Interviewer: The target is a bacterial DUF3107 domain-containing protein, with this sequence: MADKLKAKIYMVGSTSGIEVEVDDKEKFLEEIKNLSSSNDFYLHSDDDGELALNTSLIQAIEFNDEDGNKRGAGLVSSD

The starting minibinder has 71 residues: SSVTLIGERLGGKLFIYVEDKNGNYIFFFLDDNPSIALIYLDEFVKKSDFFDKRFLRDMRREARRYILSLQ

Backbone model:
Amino acid sequence: MADKLKAKIYMVGSTSGIEVEVDDKEKFLEEIKNLSSSNDFYLHSDDDGELALNTSLIQAIEFNDEDGNKRGAGLVSSD
Amino acid sequence: SSVTLIGERLGGKLFIYVEDKNGNYIFFFLDDNPSIALIYLDEFVKKSDFFDKRFLRDMRREARRYILSLQ
């Protein structure tokens, strides 16, 4: 199984990005582009909960690798 | 490294998809007014701390070139 991608969504007026998990980058981008073109809300659900984003305020979306390991702070468990 | 760029204008917005061979991806939701789009592009470059400097430089240059070509 391929690992899920992490996307960081930057909103107008915010200095930090919102991280979400994405199963399919192309499908995600197509959906959110279409919603943005009509100024609709994007509804995202993942294991952490539900999120509604005002697509009129989205400035950019960047993608990390599947684990989003920027600082390497992961915990390795041997159990 | 070179970047691949695809742009599309839709609904009063300019969508720009940029990627390179190293797995760096970004999708911009810009205003279709080039002057405003350039401002937001530069603001993103200032915010981003994830991408390496070469990708940011190449991406900014190609995105700026594309935006200016729309005038």

Where does it sit?

Designer: Its third strand pairs with the target strand running from Q59 to N64, beside a helical face bearing target L29, K33 and S36. Structures and outcomes alike are computed rather than measured, with each substitution's effect inferred from the predicted interface.

Interviewer: Is the variant with F to W at position 27 predicted to bind more strongly?

Designer: No, it appears to bind far more weakly. Binder F27 rests against target L29 and K33 and pairs its backbone with target I61. With tryptophan the model finds no reliable placement, which suggests the larger ring fits poorly.

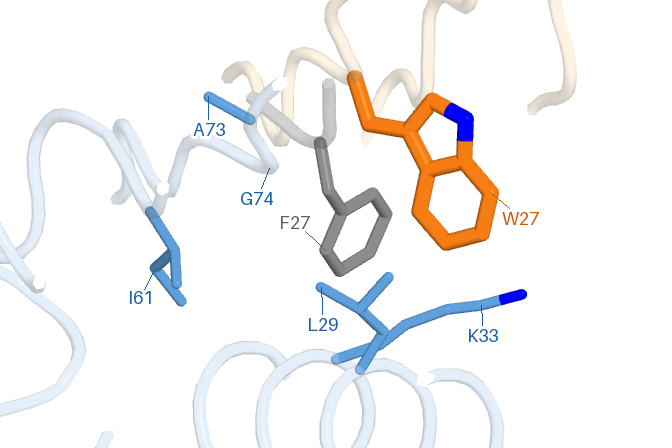
F to W at position 27, with the old side chain gray, the new one orange, and target residues including L29, K33 and I61 blue. These views use one predicted model apiece and draw its polar contacts as dashes; a bond that most other predictions lack is treated as absent in the text.

Interviewer: What would you anticipate from R to K at position 61?

Designer: Essentially no change in predicted binding. Neither side chain holds a contact with the target from the binder's second helix, and both are positive. The arginine stays.

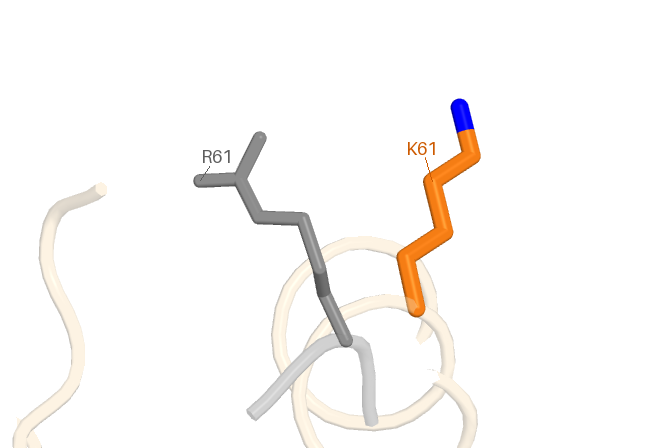
R to K at position 61, with no target residue near enough to draw.

Interviewer: Would Y to F at position 40 hurt the binder's grip?

Designer: Yes, it is expected to weaken binding. Binder Y40, in the first helix, only grazes target Q59, yet without its hydroxyl the placement becomes uncertain. That faint contact doesn't explain the loss.

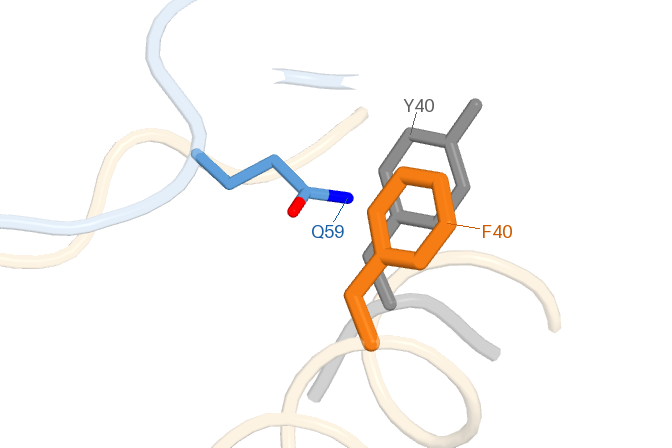
Y to F at position 40, with target Q59.

Interviewer: Does Y to F at position 17 push affinity up or down?

Designer: Down, in the prediction. Binder Y17, on the second strand, leans on target L29. Phenylalanine keeps the ring but yields no dependable pose, so the hydroxyl may matter.

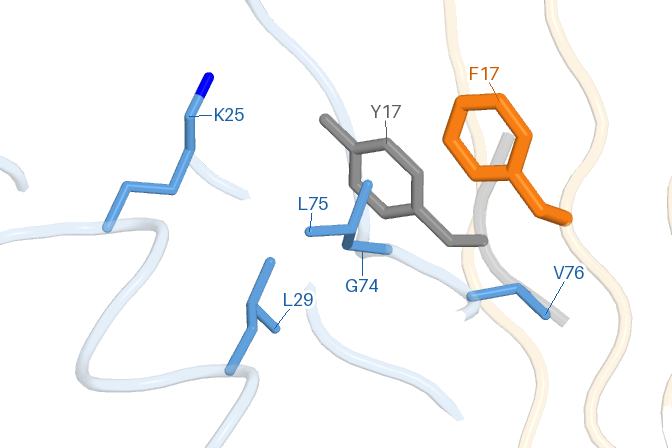
Y to F at position 17, with target K25, L29 and G74 to V76.

Interviewer: Predict which way L to K at position 10 shifts affinity.

Designer: Downward; modelled affinity drops. Binder L10, on the first strand, lies against target S37, while the lysine variant can't be placed confidently. Putting a charge in that contact may be costly.

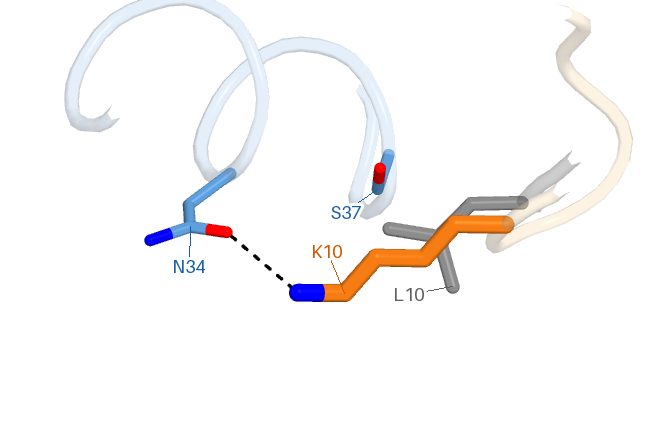
L to K at position 10, with target N34 and S37.

Interviewer: Relative to the reference, the best design so far, is the variant with F to L at position 28 tighter or looser?

Designer: Tighter, as modelled, and it becomes the reference. Binder F28, on the third strand, presses on target A60; leucine just brushes target Q59 and A60. Binder F50 also loses its contact with target N64. Perhaps a smaller side chain lets the paired strands settle more comfortably.

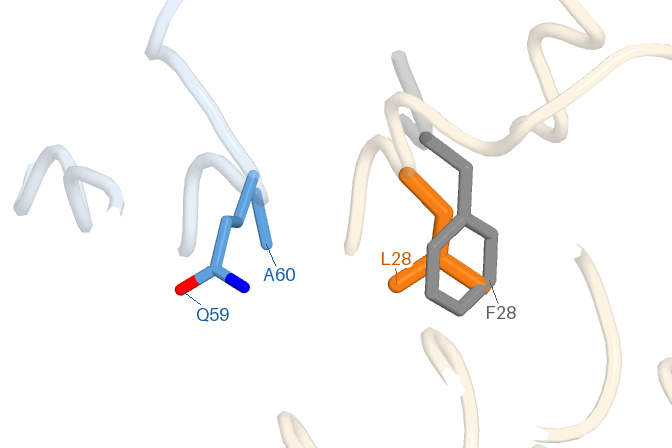
F to L at position 28, with target Q59 and A60.

Interviewer: Is F to W at position 15 predicted to strengthen binding?

Designer: No, binding appears much weaker. From the second strand, binder F15 covers target K33, S36 and S37. Tryptophan leaves no trustworthy pose, possibly because it is too bulky against that helix.

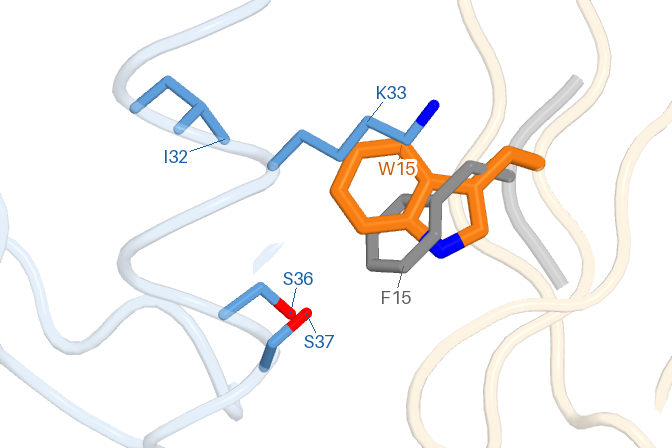
F to W at position 15, with target I32, K33, S36 and S37.

Interviewer: What outcome would you expect from F to D at position 50?

Designer: About the same predicted binding, so the phenylalanine stays. This binder loop residue trades packing against target E62 for a salt bridge to target K8 and a hydrogen bond to target Y10. The binder shifts, gaining contacts with target L75 and V76 but losing some with target K33 and S36. The gains and losses may cancel.

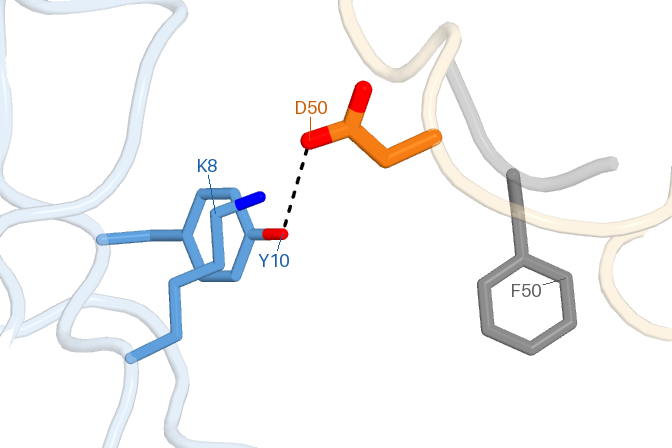
F to D at position 50, with target K8 and Y10 and the old binder overlaid on the new pose.

Interviewer: Would E to Y at position 19 hurt the grip?

Designer: Yes, predicted binding weakens. Neither residue at this second-strand position touches the target consistently, although binder Y25 gains a contact with target G72. The contacts leave the decline unexplained.

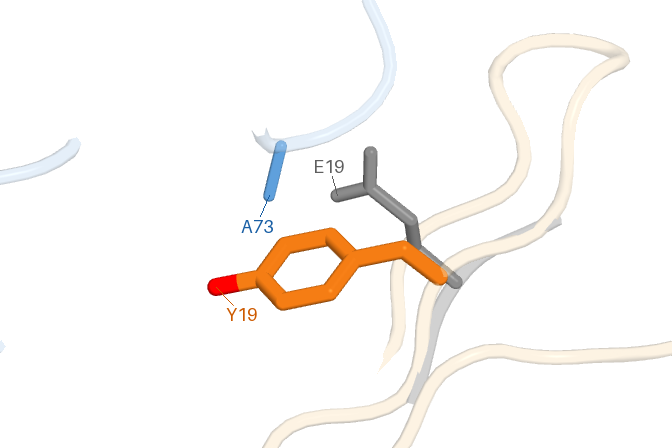
E to Y at position 19, with target A73 and the old binder overlaid on the new pose.

Interviewer: With binder L28 in place, does F to W at position 27 push affinity up or down?

Designer: Far down, the model predicts. Tryptophan lies against target L29, I32, I61, F63 and G74, but the binder moves, and this residue's backbone bonds to target A73 and L75 instead of I61. Extra packing apparently can't make up for disturbed strand pairing.

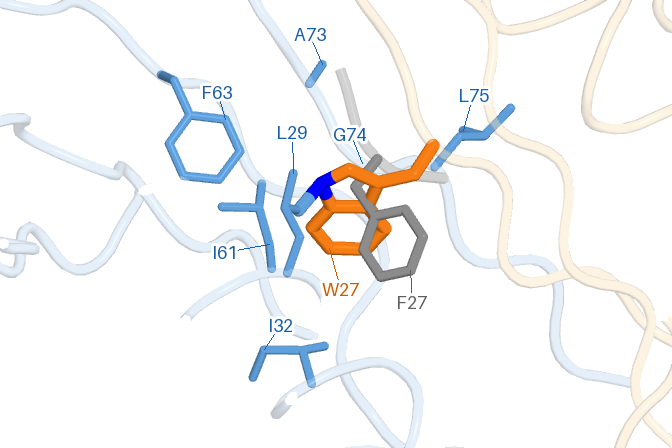
F to W at position 27, with target residues including L29, I61, A73 and L75.

Interviewer: In which direction does G to N at position 11 shift affinity?

Designer: Downward, by prediction. Binder G11 skims target S37, and asparagine makes fuller contact there. The loop may need a backbone shape that glycine adopts more easily.

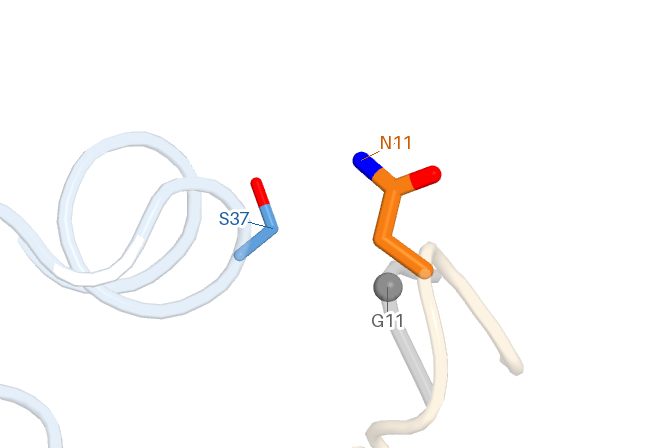
G to N at position 11, with target S37.

Interviewer: Is the variant with S to G at position 48 tighter or looser than the reference?

Designer: Neither; computed affinity is similar, and serine is retained. The binder loop loses its hydrogen bond to target E62. Elsewhere, binder F27 trades target K33 for target F63, and binder K13 stops packing against target S36. That hydrogen bond seems dispensable.

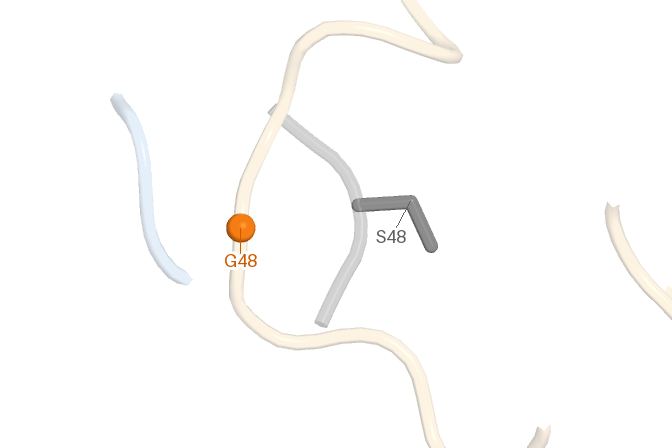
S to G at position 48, with the old binder overlaid on the new pose and no target residue near enough to draw.

Interviewer: Is the variant with F to P at position 51 predicted to bind more strongly?

Designer: Yes, it appears to, and it becomes the reference. Binder F51 rests on target R71, whereas proline lightly touches target N64. Proline restricts the backbone, so it may steady this loop in a useful shape.

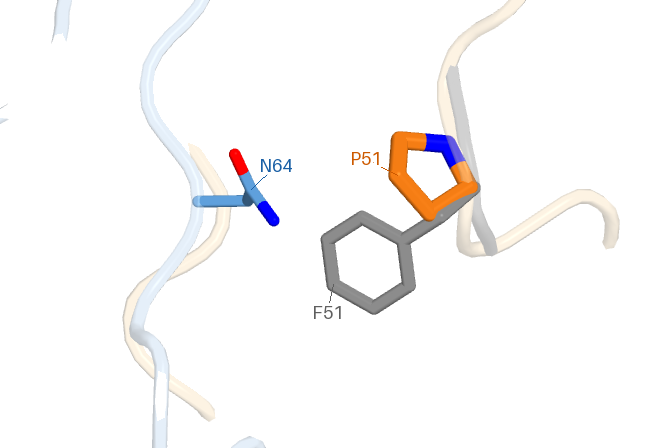
F to P at position 51, with target N64 and the old binder overlaid on the new pose.

Interviewer: What would you anticipate from D to P at position 58?

Designer: A decline in predicted binding. Neither residue has a lasting target contact. The position lies in the binder's second helix, which proline may disrupt because it lacks a backbone hydrogen-bond donor.

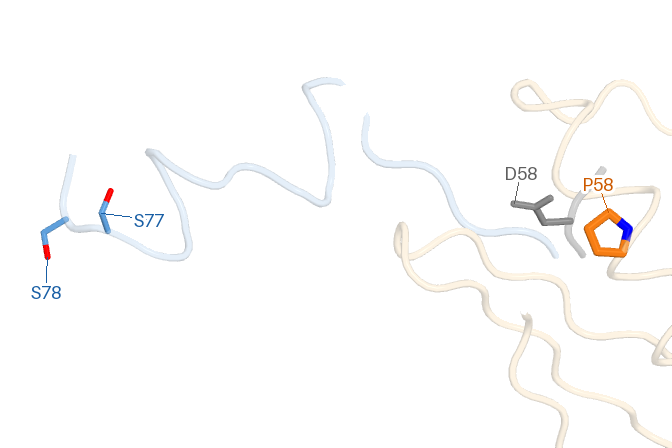
D to P at position 58, with target S77 and S78.

Interviewer: Would D to I at position 49 hurt the grip?

Designer: Yes, modelled binding weakens greatly. Binder D49, in the loop, forms a salt bridge with target K8 and hydrogen bonds with target Y10. Isoleucine merely grazes that tyrosine, and the binder shifts. Those polar bonds probably outweigh any repulsion between the aspartate and nearby target E62.

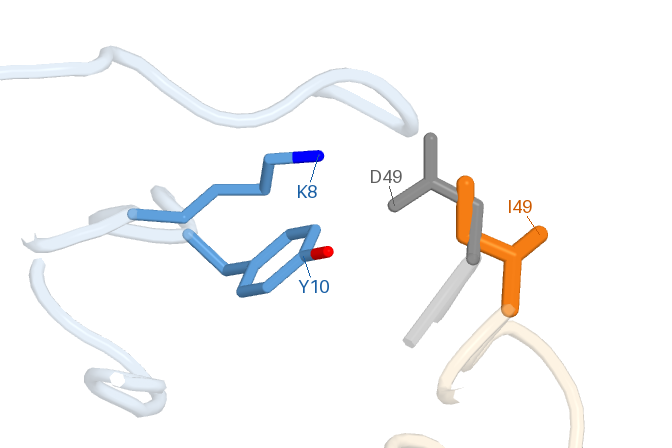
D to I at position 49, with target K8 and Y10.

Interviewer: In your opinion, does F to I at position 29 move affinity up or down?

Designer: Up, as predicted, making this the reference. Binder F29, on the third strand, contacts target I32, S36 and I58 through I61. Isoleucine packs against only target I58 but keeps the backbone pairing with target Q59, while binder F27 gains packing against target I61. A compact, branched side chain that favors strands may seat this edge better.

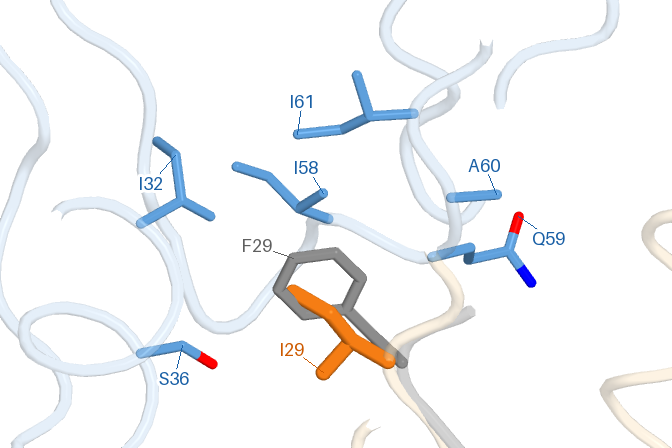
F to I at position 29, with target I32, S36 and I58 to I61.

Interviewer: Predict how I to Y at position 26 shifts affinity.

Designer: Sharply downward, in the model. Binder I26, on the third strand, skims target I61 and E62. Tyrosine packs and hydrogen-bonds with that glutamate, but binder F44 loses its contact there, and binder D49 loses a backbone hydrogen bond to target Y10. The ring may crowd its neighbors.

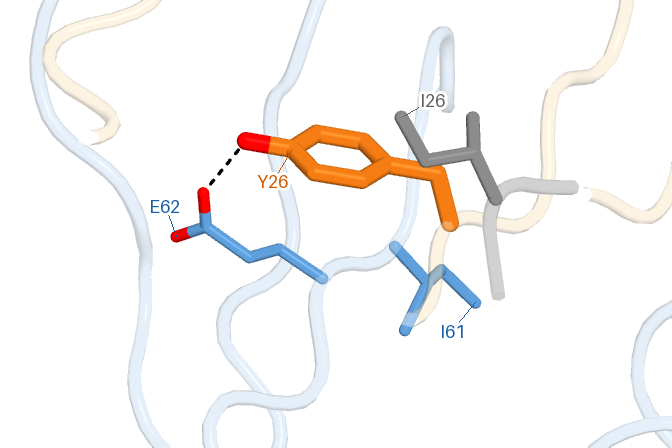
I to Y at position 26, with target I61 and E62.

Interviewer: Does Y to S at position 25 give a tighter or looser binder than the reference?

Designer: Neither; expected affinity is comparable, so tyrosine stays. Binder Y25 lies against target K25, L29 and F63. Serine gives up that packing but keeps the third strand's backbone bond to target F63, and both it and binder Y17 hydrogen-bond to target K25, which may compensate.

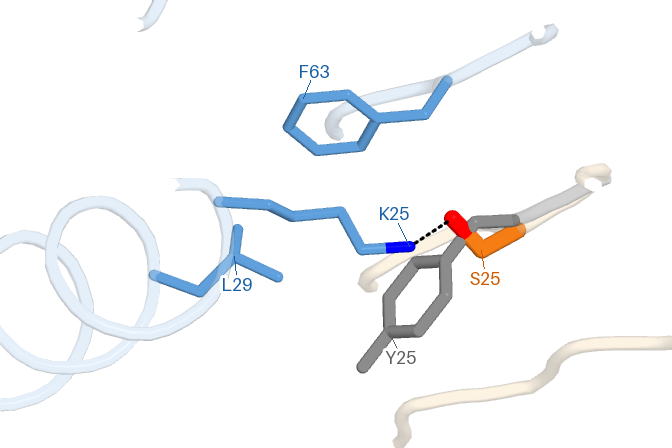
Y to S at position 25, with target K25, L29 and F63.

Interviewer: Which variant ranks best overall?

Designer: The one combining F to L at position 28, F to I at position 29 and F to P at position 51. It has a confidently modelled interface and is predicted to bind far better than the start.

Its sequence is: SSVTLIGERLGGKLFIYVEDKNGNYIFLILDDNPSIALIYLDEFVKKSDFPDKRFLRDMRREARRYILSLQ

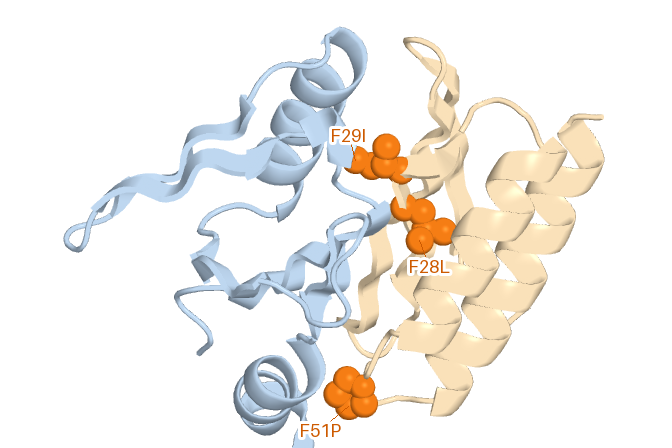
The final complex, with the target pale blue, the binder pale orange and the side chains that differ from the start as orange spheres.

Interviewer: What does this target want from a binder?

Designer: The predictions favor a strand whose positions 25, 27 and 29 pair with the backbone of target F63, I61 and Q59. They prefer phenylalanine at binder position 27 and aliphatic side chains over rings at 26, 28 and 29, while 25 accepts tyrosine or serine.

Against the target's helical face, they favor binder L10, F15 and Y17, with glycine at 11. In the binder's first helix, F44 and K47 contact target Y10, and tyrosine is preferred at 40. The following loop does best with aspartate at 49, reaching target K8 and Y10, and proline at 51.

They disfavor tryptophan at binder positions 15 and 27, lysine at 10, tyrosine at 19 and 26, and proline at helical position 58. Preserving the strand pairing and the loop's polar anchor appears to matter more than adding contacts.